The target is a putative sensory box protein from Dehalococcoides mccartyi.

Target sequence: MQEEQSHINTDKSANPPVLNDWATTLLDAAPIAFYLLDKDLRVIEANAKGIEFLGKKSRSEVINRNIMDVAPGIPPIHIHSYKQILKTGIPKICPSIKAWPTVGENRYINSIRFPVRDGLGIIVTDITDQYKLERELKKIKPSLKSWLQPM

Starting minibinder sequence: DTVDKAINIIKGFAKELEEVKKSGDKEIALLAKIAMNKMLMKVAVIIAKLFISGEDEDDEDIEKELEKLLEKALKKMEKLLKAAEKKEKKNQ

Here is the predicted structure of the unmutated complex.
Amino acid sequence: MQEEQSHINTDKSANPPVLNDWATTLLDAAPIAFYLLDKDLRVIEANAKGIEFLGKKSRSEVINRNIMDVAPGIPPIHIHSYKQILKTGIPKICPSIKAWPTVGENRYINSIRFPVRDGLGIIVTDITDQYKLERELKKIKPSLKSWLQPM
Amino acid sequence: DTVDKAINIIKGFAKELEEVKKSGDKEIALLAKIAMNKMLMKVAVIIAKLFISGEDEDDEDIEKELEKLLEKALKKMEKLLKAAEKKEKKNQ
């Protein structure tokens, strides 16, 4: 993770590093997919959950590739949203949206898209199981509407 | 310290979700999945805020926001776990 010339830092900066990165630590603890894209939508970083969500087995299938190549079939509305955030710098929260097909199954996600340095951060949580169970139960028990408030 | 607390709560929440799912009650399981996904969404917002403000900056307001959301999520899951246990006994 990091690091410039830090291959040699251990020789002199033997003192512990100063601060934890909150965001990175939280990403490691939660079942949350994270991607960092550059301004051309190439994937610069992705955590293990993010690689798995794309249906890939390794980082080499994802890193340094355009997101449209690693996620063929990503809806154009998502691509437009990524480009708008890169242009405006204004984050966007997208709850309960349909994602691209993976391995013969439609996926539903919550997505947060935000500026990070000169690029775009994307966080995804997979809510497909919730979405499917919710639809199943609504067909059988309409009274569940009062319990399934979207917000 | 606050981050360690958050990690433990998230892990505990995931364990309690699995216990609720074992009850077999699909309505309670759905409510537990909703609670989990709402918590993850709010954590994701906090992560985004941290990236936007800078990696080296701590924000006391963001820390308090994280603690508050995790406490609320944990209380909600505990209520659902109790409801699942009550339904399980009733079905016996």

Every structure and binding outcome here is a computed prediction, and nothing has been measured.

Binder Ile52, on the second helix, rests against target Phe114 and Pro115. Does changing Ile52 to Met leave predicted affinity intact? It actually increases, and this variant becomes the current lead. Met52 keeps those partners and adds target Pro91, probably because its longer, flexible chain reaches farther across this nonpolar patch.

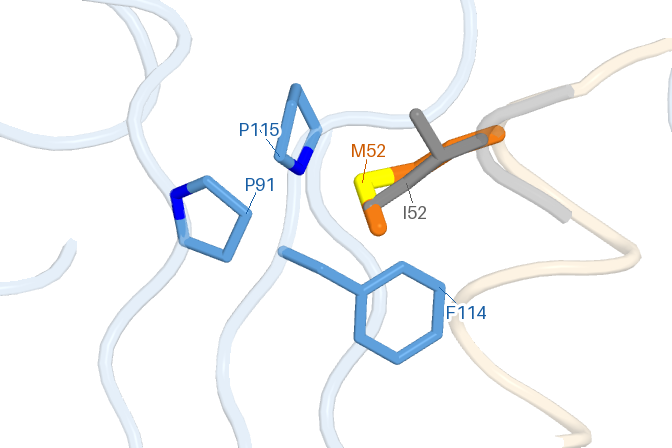
Ile52 to Met beside target Pro91, Phe114 and Pro115, with the old side chain gray, the new one orange and target residues blue. Each close-up shows one of several predicted models, with close polar atoms joined by dashes; the description keeps to bonds found in a majority of the models.

Binder Ala6 grazes target Leu26, Leu40 lies against target Pro31 and Ile32, and loop residue Glu55 brushes target Ala14. Would you expect Ala6 to Asp, Leu40 to Arg and Glu55 to Lys to help engagement? No, they are predicted to hinder it. The binder shifts, Arg40 keeps only Ile32, and Lys55 has no stable partner. Charge in a nonpolar site may be costly, though no substitution is isolated.

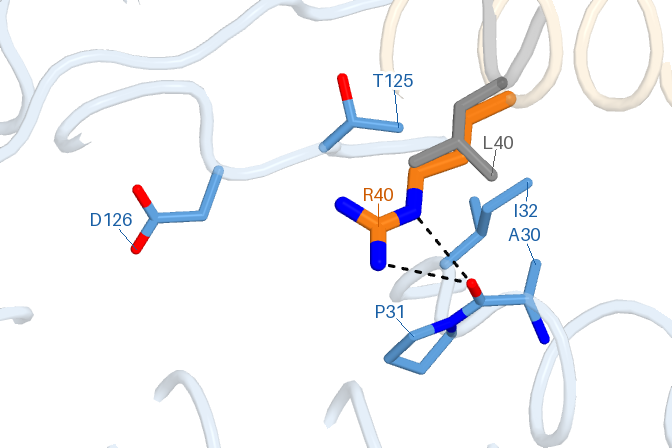
Leu40 to Arg near target Ala30, Pro31 and Ile32.

Binder Ile34 touches target Gln130. How does Ile34 to Lys compare with the current lead? Predicted affinity is a close match, so the lead is unchanged. Lys34 keeps Gln130 and forms a salt bridge with target Glu134, but such pairs often gain little when they compete with water.

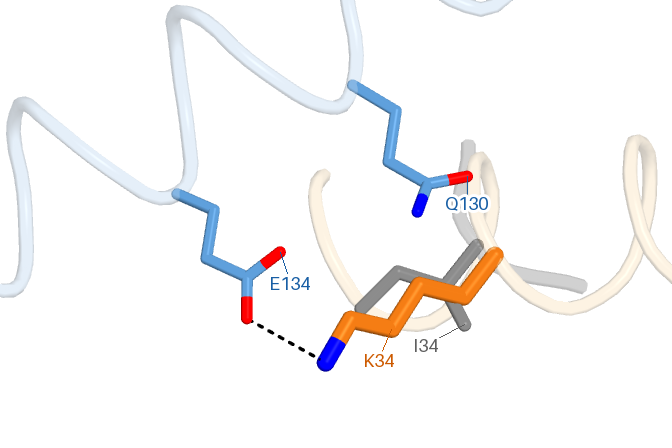
Ile34 to Lys with target Gln130 and Glu134.

Binder Leu50 contacts target Trp22 and Ala23, while loop residue Asp58 has no consistent partner. Is predicted affinity preserved with Leu50 to Asn and Asp58 to Met? It rises, and both substitutions enter the current lead. Asn50 retains only Trp22, but Met58 and binder Ile62 now meet that ring too, and the backbone of binder Glu55 hydrogen bonds to target Asn20. Nonpolar cover for Trp22 is a plausible source of the gain.

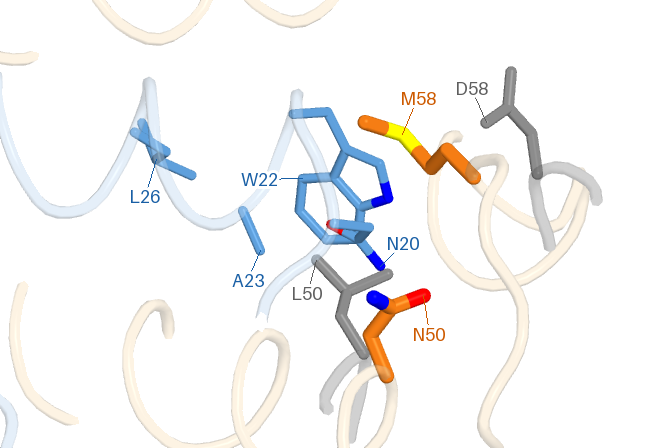
Leu50 to Asn and Asp58 to Met around target Asn20, Trp22 and Ala23.

Binder Asn37 touches target Ile127 and hydrogen bonds to Gln130, a turn from where Leu40 meets target Pro31 and Ile32. Should Asn37 to Asp and Leu40 to Trp help engagement? No, the prediction is far worse. Asp37 loses the hydrogen bond, and Trp40 spreads onto target Leu26, Ala29 and Ala30. The binder shifts and its first helix loses contacts, suggesting that the large ring crowds it out of place.

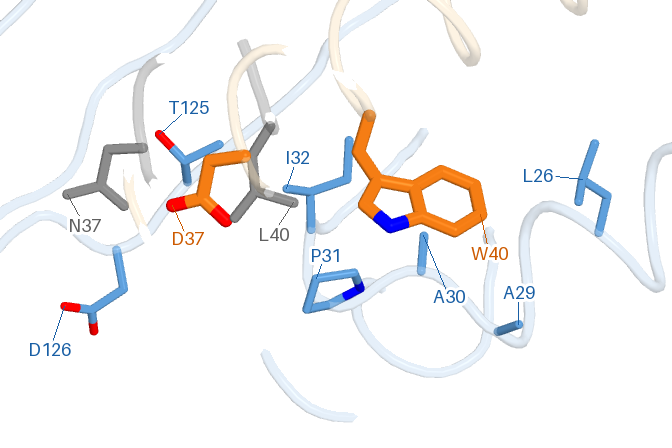
Leu40 to Trp and Asn37 to Asp among target Ala29, Ala30, Pro31, Ile32 and Thr125.

Binder Val3 touches target Trp22 and Thr25, Asp56 skims target Asn20 and Trp22, and Leu66, on the third helix, meets target Leu26. How does a variant with Val3 to Glu, Asp56 to Glu and Leu66 to Tyr compare? Its predicted affinity falls far short of the current lead. The binder moves, neither glutamate finds a lasting partner, and Tyr66 contacts Trp22 instead of Leu26. Disturbed nonpolar packing against this target helix is the likely cost.

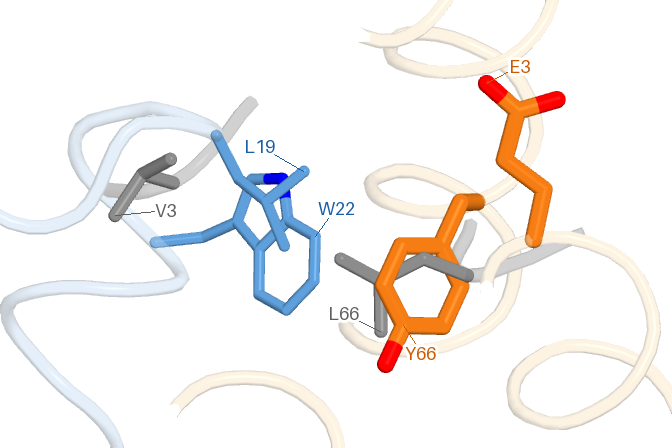
Val3 to Glu and Leu66 to Tyr near target Leu19 and Trp22, with the old binder overlaid on the new pose.

Binder Leu40 sits against target Pro31 and Ile32, and Met52 against target Pro91, Phe114 and Pro115. Do Leu40 to Tyr and Met52 to Tyr leave predicted affinity intact? No, it drops sharply. Tyr40 adds target Ala30, while Tyr52 abandons its patch for target Val18, Val116 and Arg117. Either rigid ring may fit poorly where an aliphatic chain sat.

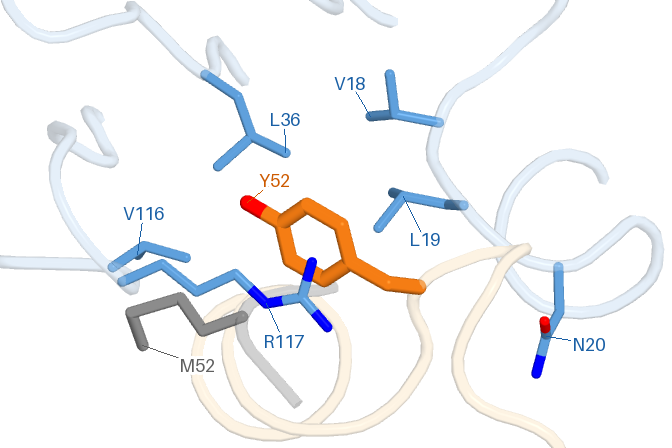
Met52 to Tyr near target Val18, Val116 and Arg117, with the old binder overlaid on the new pose.

Binder Phe51 nestles among target Leu19, Ala23, Leu27, Phe34 and Phe114, while Asp56 and Glu57 graze target Trp22. Would you expect Phe51 to Leu, Asp56 to Ser and Glu57 to Thr to help? No, predicted engagement seems unaffected, and they are not kept. Leu51 contacts target Val18, Leu19, Phe34 and Phe114, and the loop residues stay peripheral. The pocket apparently accepts a nonpolar side chain without a ring.

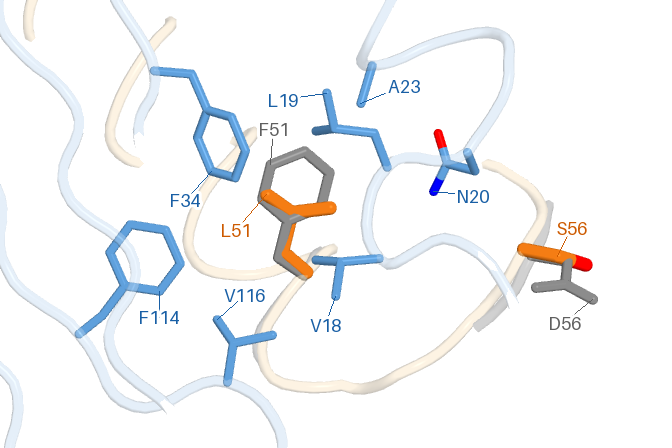
Phe51 to Leu and Asp56 to Ser with target Val18, Leu19, Asn20, Phe34 and Phe114.

Binder Lys33 touches target Gln130 and Leu133, Ile34 touches Gln130, and Phe51 occupies the pocket by target Phe34 and Phe114. Where do Lys33 to Asp, Ile34 to Arg and Phe51 to Tyr leave predicted affinity? Far below that of the current lead. Asp33 nearly loses contact, although Arg34 forms a salt bridge with target Glu134. Tyr51 leaves both phenylalanines for target residues including Leu36 and Arg117, and binder Met52 loses Pro91 and Phe114. The hydroxyl may suit the nonpolar pocket poorly, but Asp33 could share the blame.

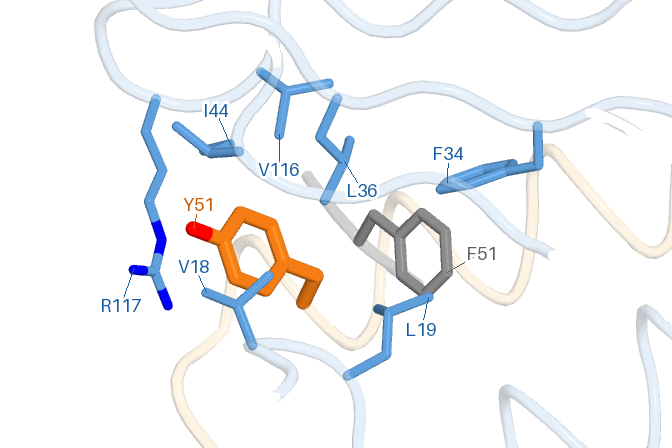
Phe51 to Tyr among target Val18, Leu19, Phe34, Leu36 and Arg117.

Binder Ala29 brushes target Leu133, Leu31 meets target Trp147, and Leu40 meets target Pro31 and Ile32. Does predicted affinity hold with Ala29 to Gly, Leu31 to Phe and Leu40 to Phe? No, it falls steeply. Phe31 adds target Leu144 and Phe40 adds target Ala30, but binder Lys26 loses Leu133 and Leu137. Glycine may weaken the helix, yet this large loss again accompanies a ring at position 40.

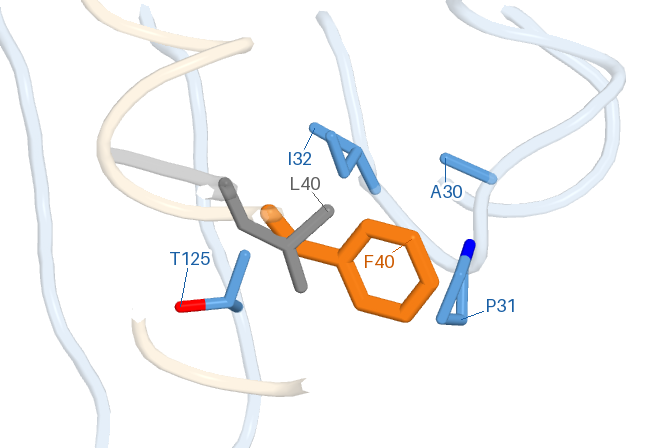
Leu40 to Phe beside target Ala30, Pro31 and Ile32.

Binder Met41 and Ala44 face the target's strands, the former at Asn110 and Ile112 and the latter at Ile123, while Glu57 skims target Trp22. Are Met41 to Lys, Ala44 to Lys and Glu57 to Asp likely to help engagement? No, they are predicted to hinder it. Lys41 hardly makes contact, whereas Lys44 reaches target Ile32 and Ile112 and hydrogen bonds to Asn110 and Thr125. Those bonds may not repay the cost of burying charge among isoleucines.

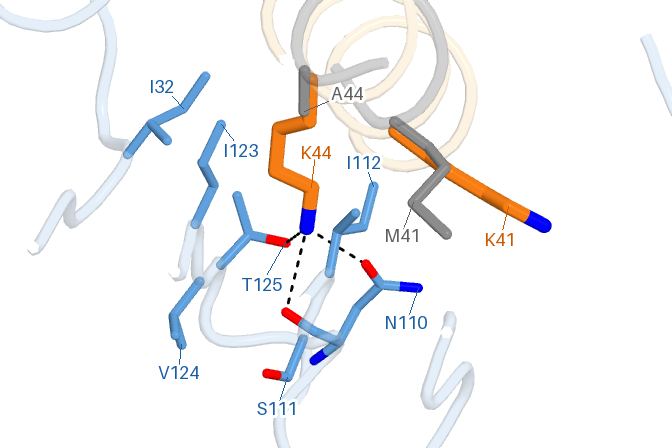
Ala44 to Lys and Met41 to Lys near target Ile32, Asn110, Ile112, Ile123 and Thr125.

Binder Ile7, on the first helix, touches target Ala29. How does Ile7 to Lys measure up to the current lead? Predicted affinity is about equal, so the lead stays. Lys7 contacts target Thr25 and Ala29, perhaps using its hydrocarbon stem while its charge stays in water. Binder Glu27 loses its salt bridge with target Lys141, at no evident net cost.

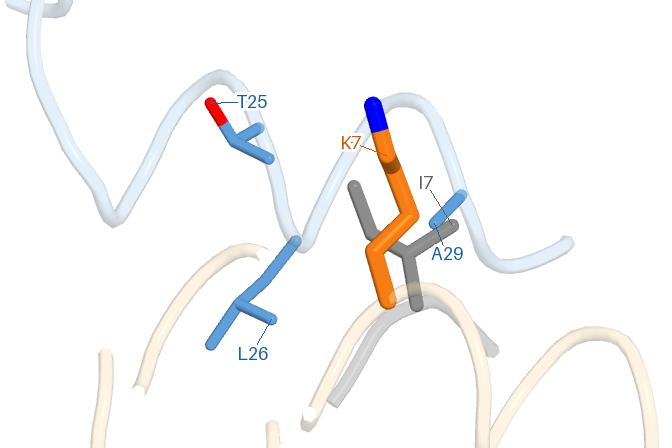
Ile7 to Lys beside target Thr25, Leu26 and Ala29.

Binder Ile46 has no regular target partner, and Asp56 only skims target Asn20 and Trp22. Do Ile46 to Leu and Asp56 to Leu preserve predicted affinity? Yes, it is essentially unchanged, and neither is adopted. Both leucines merely graze Trp22, probably burying too little surface to matter.

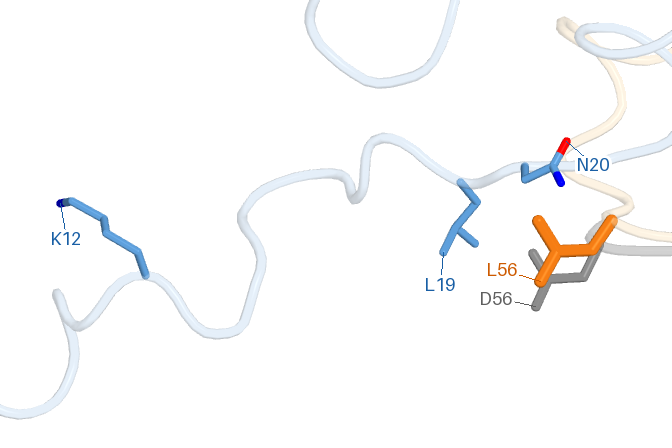
Asp56 to Leu near target Lys12, Leu19 and Asn20.

Binder Glu27 forms a salt bridge with target Lys141, while Ile46 makes no lasting contact. Would you expect Glu27 to Asp and Ile46 to Leu to aid engagement? No, the modelled binding is much weaker. Asp27 loses the bridge and only brushes target Leu144, and binder Lys26 and Lys33 lose target Leu133. Since Leu46 was tolerated before, the shorter acid is the likelier cause, perhaps by loosening this whole end of the interface.

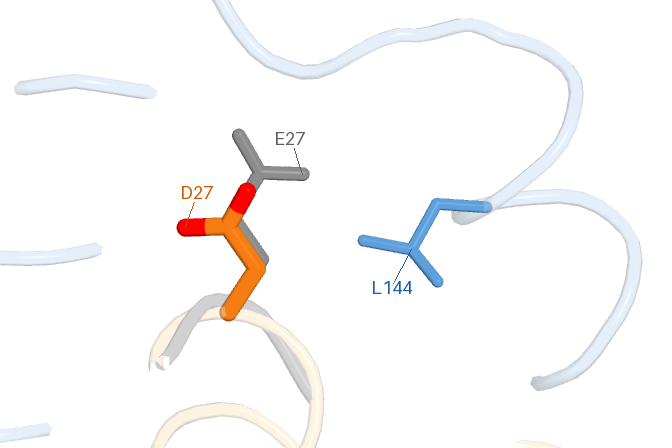
Glu27 to Asp near target Leu144, with the old binder overlaid on the new pose.

Binder Lys33 contacts target Gln130 and Leu133, Met41 contacts target Asn110 and Ile112, and Asn50 contacts target Trp22. How does a variant with Lys33 to His, Met41 to Leu and Asn50 to Val compare? It outperforms the current lead in predicted affinity and replaces it. His33 meets target Asp129 and Gln130, Leu41 keeps Ile112, and Val50 touches Asn20, Trp22 and Ala23. The backbone of binder Asp56 also hydrogen bonds to Asn20. A snugger nonpolar fit may help, though the credit cannot be divided.

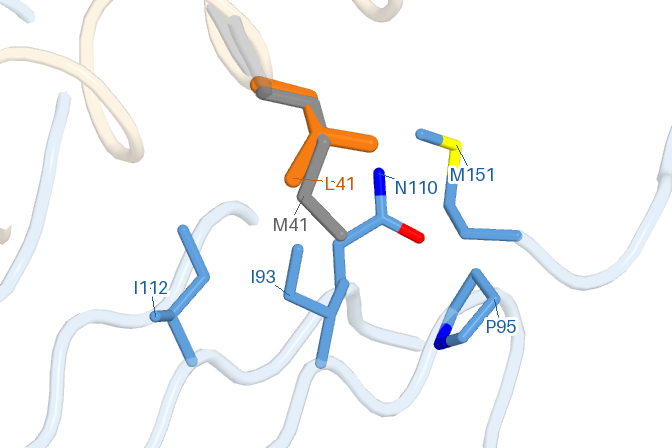
Met41 to Leu near target Ile93, Pro95, Asn110 and Ile112.

Binder Lys26 lies along target Leu133 and Leu137 and pairs with Glu136, while Leu30 touches target Gln130, Leu133, Glu134 and Leu137. Does predicted affinity stay intact with Lys26 to Val and Leu30 to Ala? Yes, though without a gain the lead remains. The salt bridge disappears and Ala30 keeps only Leu133. Binder Ala29 and His33 now touch Leu133 as well, which may compensate.

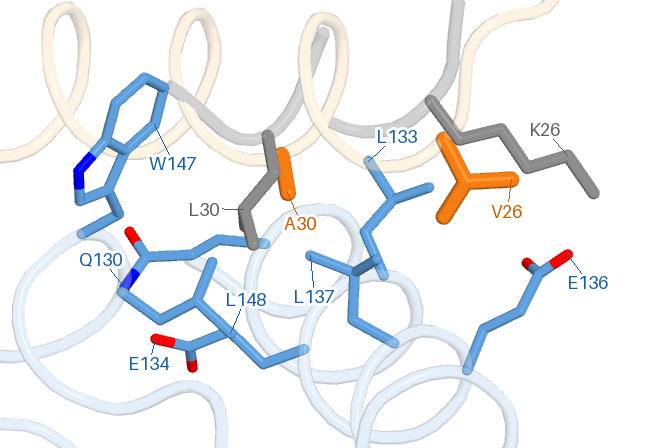
Lys26 to Val and Leu30 to Ala facing target Leu133, Glu134, Glu136 and Leu137.

Binder Glu27 touches target Leu137 and pairs with Lys141, Met52 covers target Pro91, Phe114 and Pro115, and the Glu55 backbone bonds to target Asn20. Should Glu27 to Trp, Met52 to Phe and Glu55 to His help engagement? No, they are predicted to weaken it. His55 keeps the backbone bond, but Trp27 trades the salt bridge for packing against Lys141 and Leu144, and Phe52 loses Phe114. Either loss could contribute.

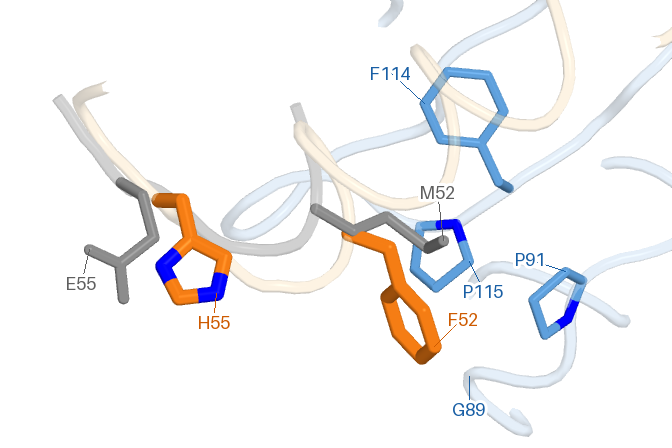
Met52 to Phe and Glu55 to His with target Pro91, Phe114 and Pro115.

Binder Ile7 meets target Leu26 and Ala29, and Leu30 meets target Gln130, Leu133, Glu134 and Leu137. How do Ile7 to Leu and Leu30 to Met fare against the current lead? They fall short in predicted affinity. Leu7 keeps the same partners, Met30 exchanges Gln130 for target Trp147, and binder Val50 loses target Ala23. These modest changes offer no clear explanation.

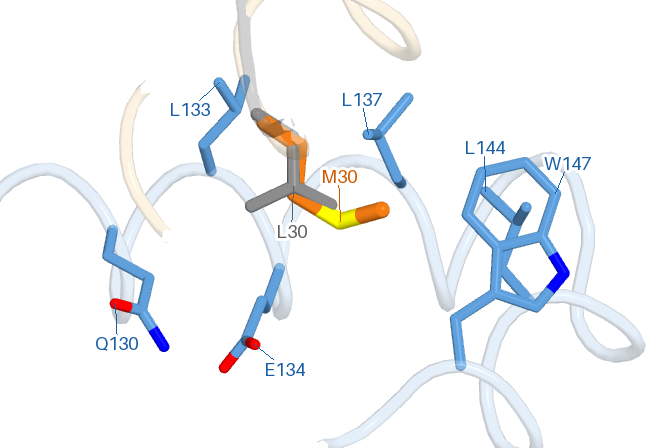
Leu30 to Met among target Gln130, Leu133, Glu134, Leu137 and Trp147.

The best design overall carries Lys33 to His, Met41 to Leu, Leu50 to Val (by way of Asn), Ile52 to Met and Asp58 to Met. Its interface is modelled with confidence, and its predicted binding is far better than the starting design's.

Final sequence: DTVDKAINIIKGFAKELEEVKKSGDKEIALLAHIAMNKMLLKVAVIIAKVFMSGEDEMDEDIEKELEKLLEKALKKMEKLLKAAEKKEKKNQ

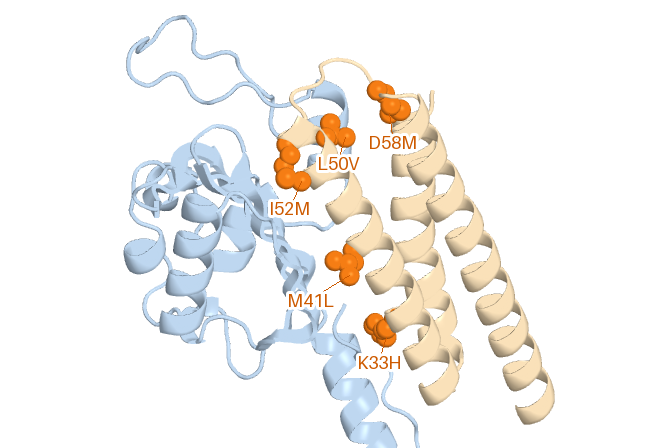
The final complex, with the target pale blue, the binder pale orange and side chains that differ from the start as orange spheres.

The predictions favor a binder whose second helix presents a closely fitted nonpolar face. That means leucine at binder position 40 against target Pro31 and Ile32, with Leu41, a small Ala44, Val45 and Ile47 against the surface around target Ile112 and Ile123. Position 51 suits phenylalanine or leucine beside target Phe34 and Phe114, and position 52 suits flexible methionine reaching target Pro91. Target Trp22 and Leu26 are best covered by nonpolar side chains such as binder Val3, Val50, Met58, Ile62 and Leu66.

Among polar contacts, the predictions favor keeping binder Asn37 at target Gln130, Glu27 near target Lys141, and the loop backbone bonded to target Asn20. Binder positions 7, 26, 34 and 56 allow some variation. The features to avoid, all inferred from variants with several substitutions, are rings at 40 or 52, tyrosine at 51, aspartate at 27, and charge at 3, 40, 41 or 44. Extra contacts and salt bridges do not by themselves improve predicted binding, and appear to matter less than preserving the nonpolar fit.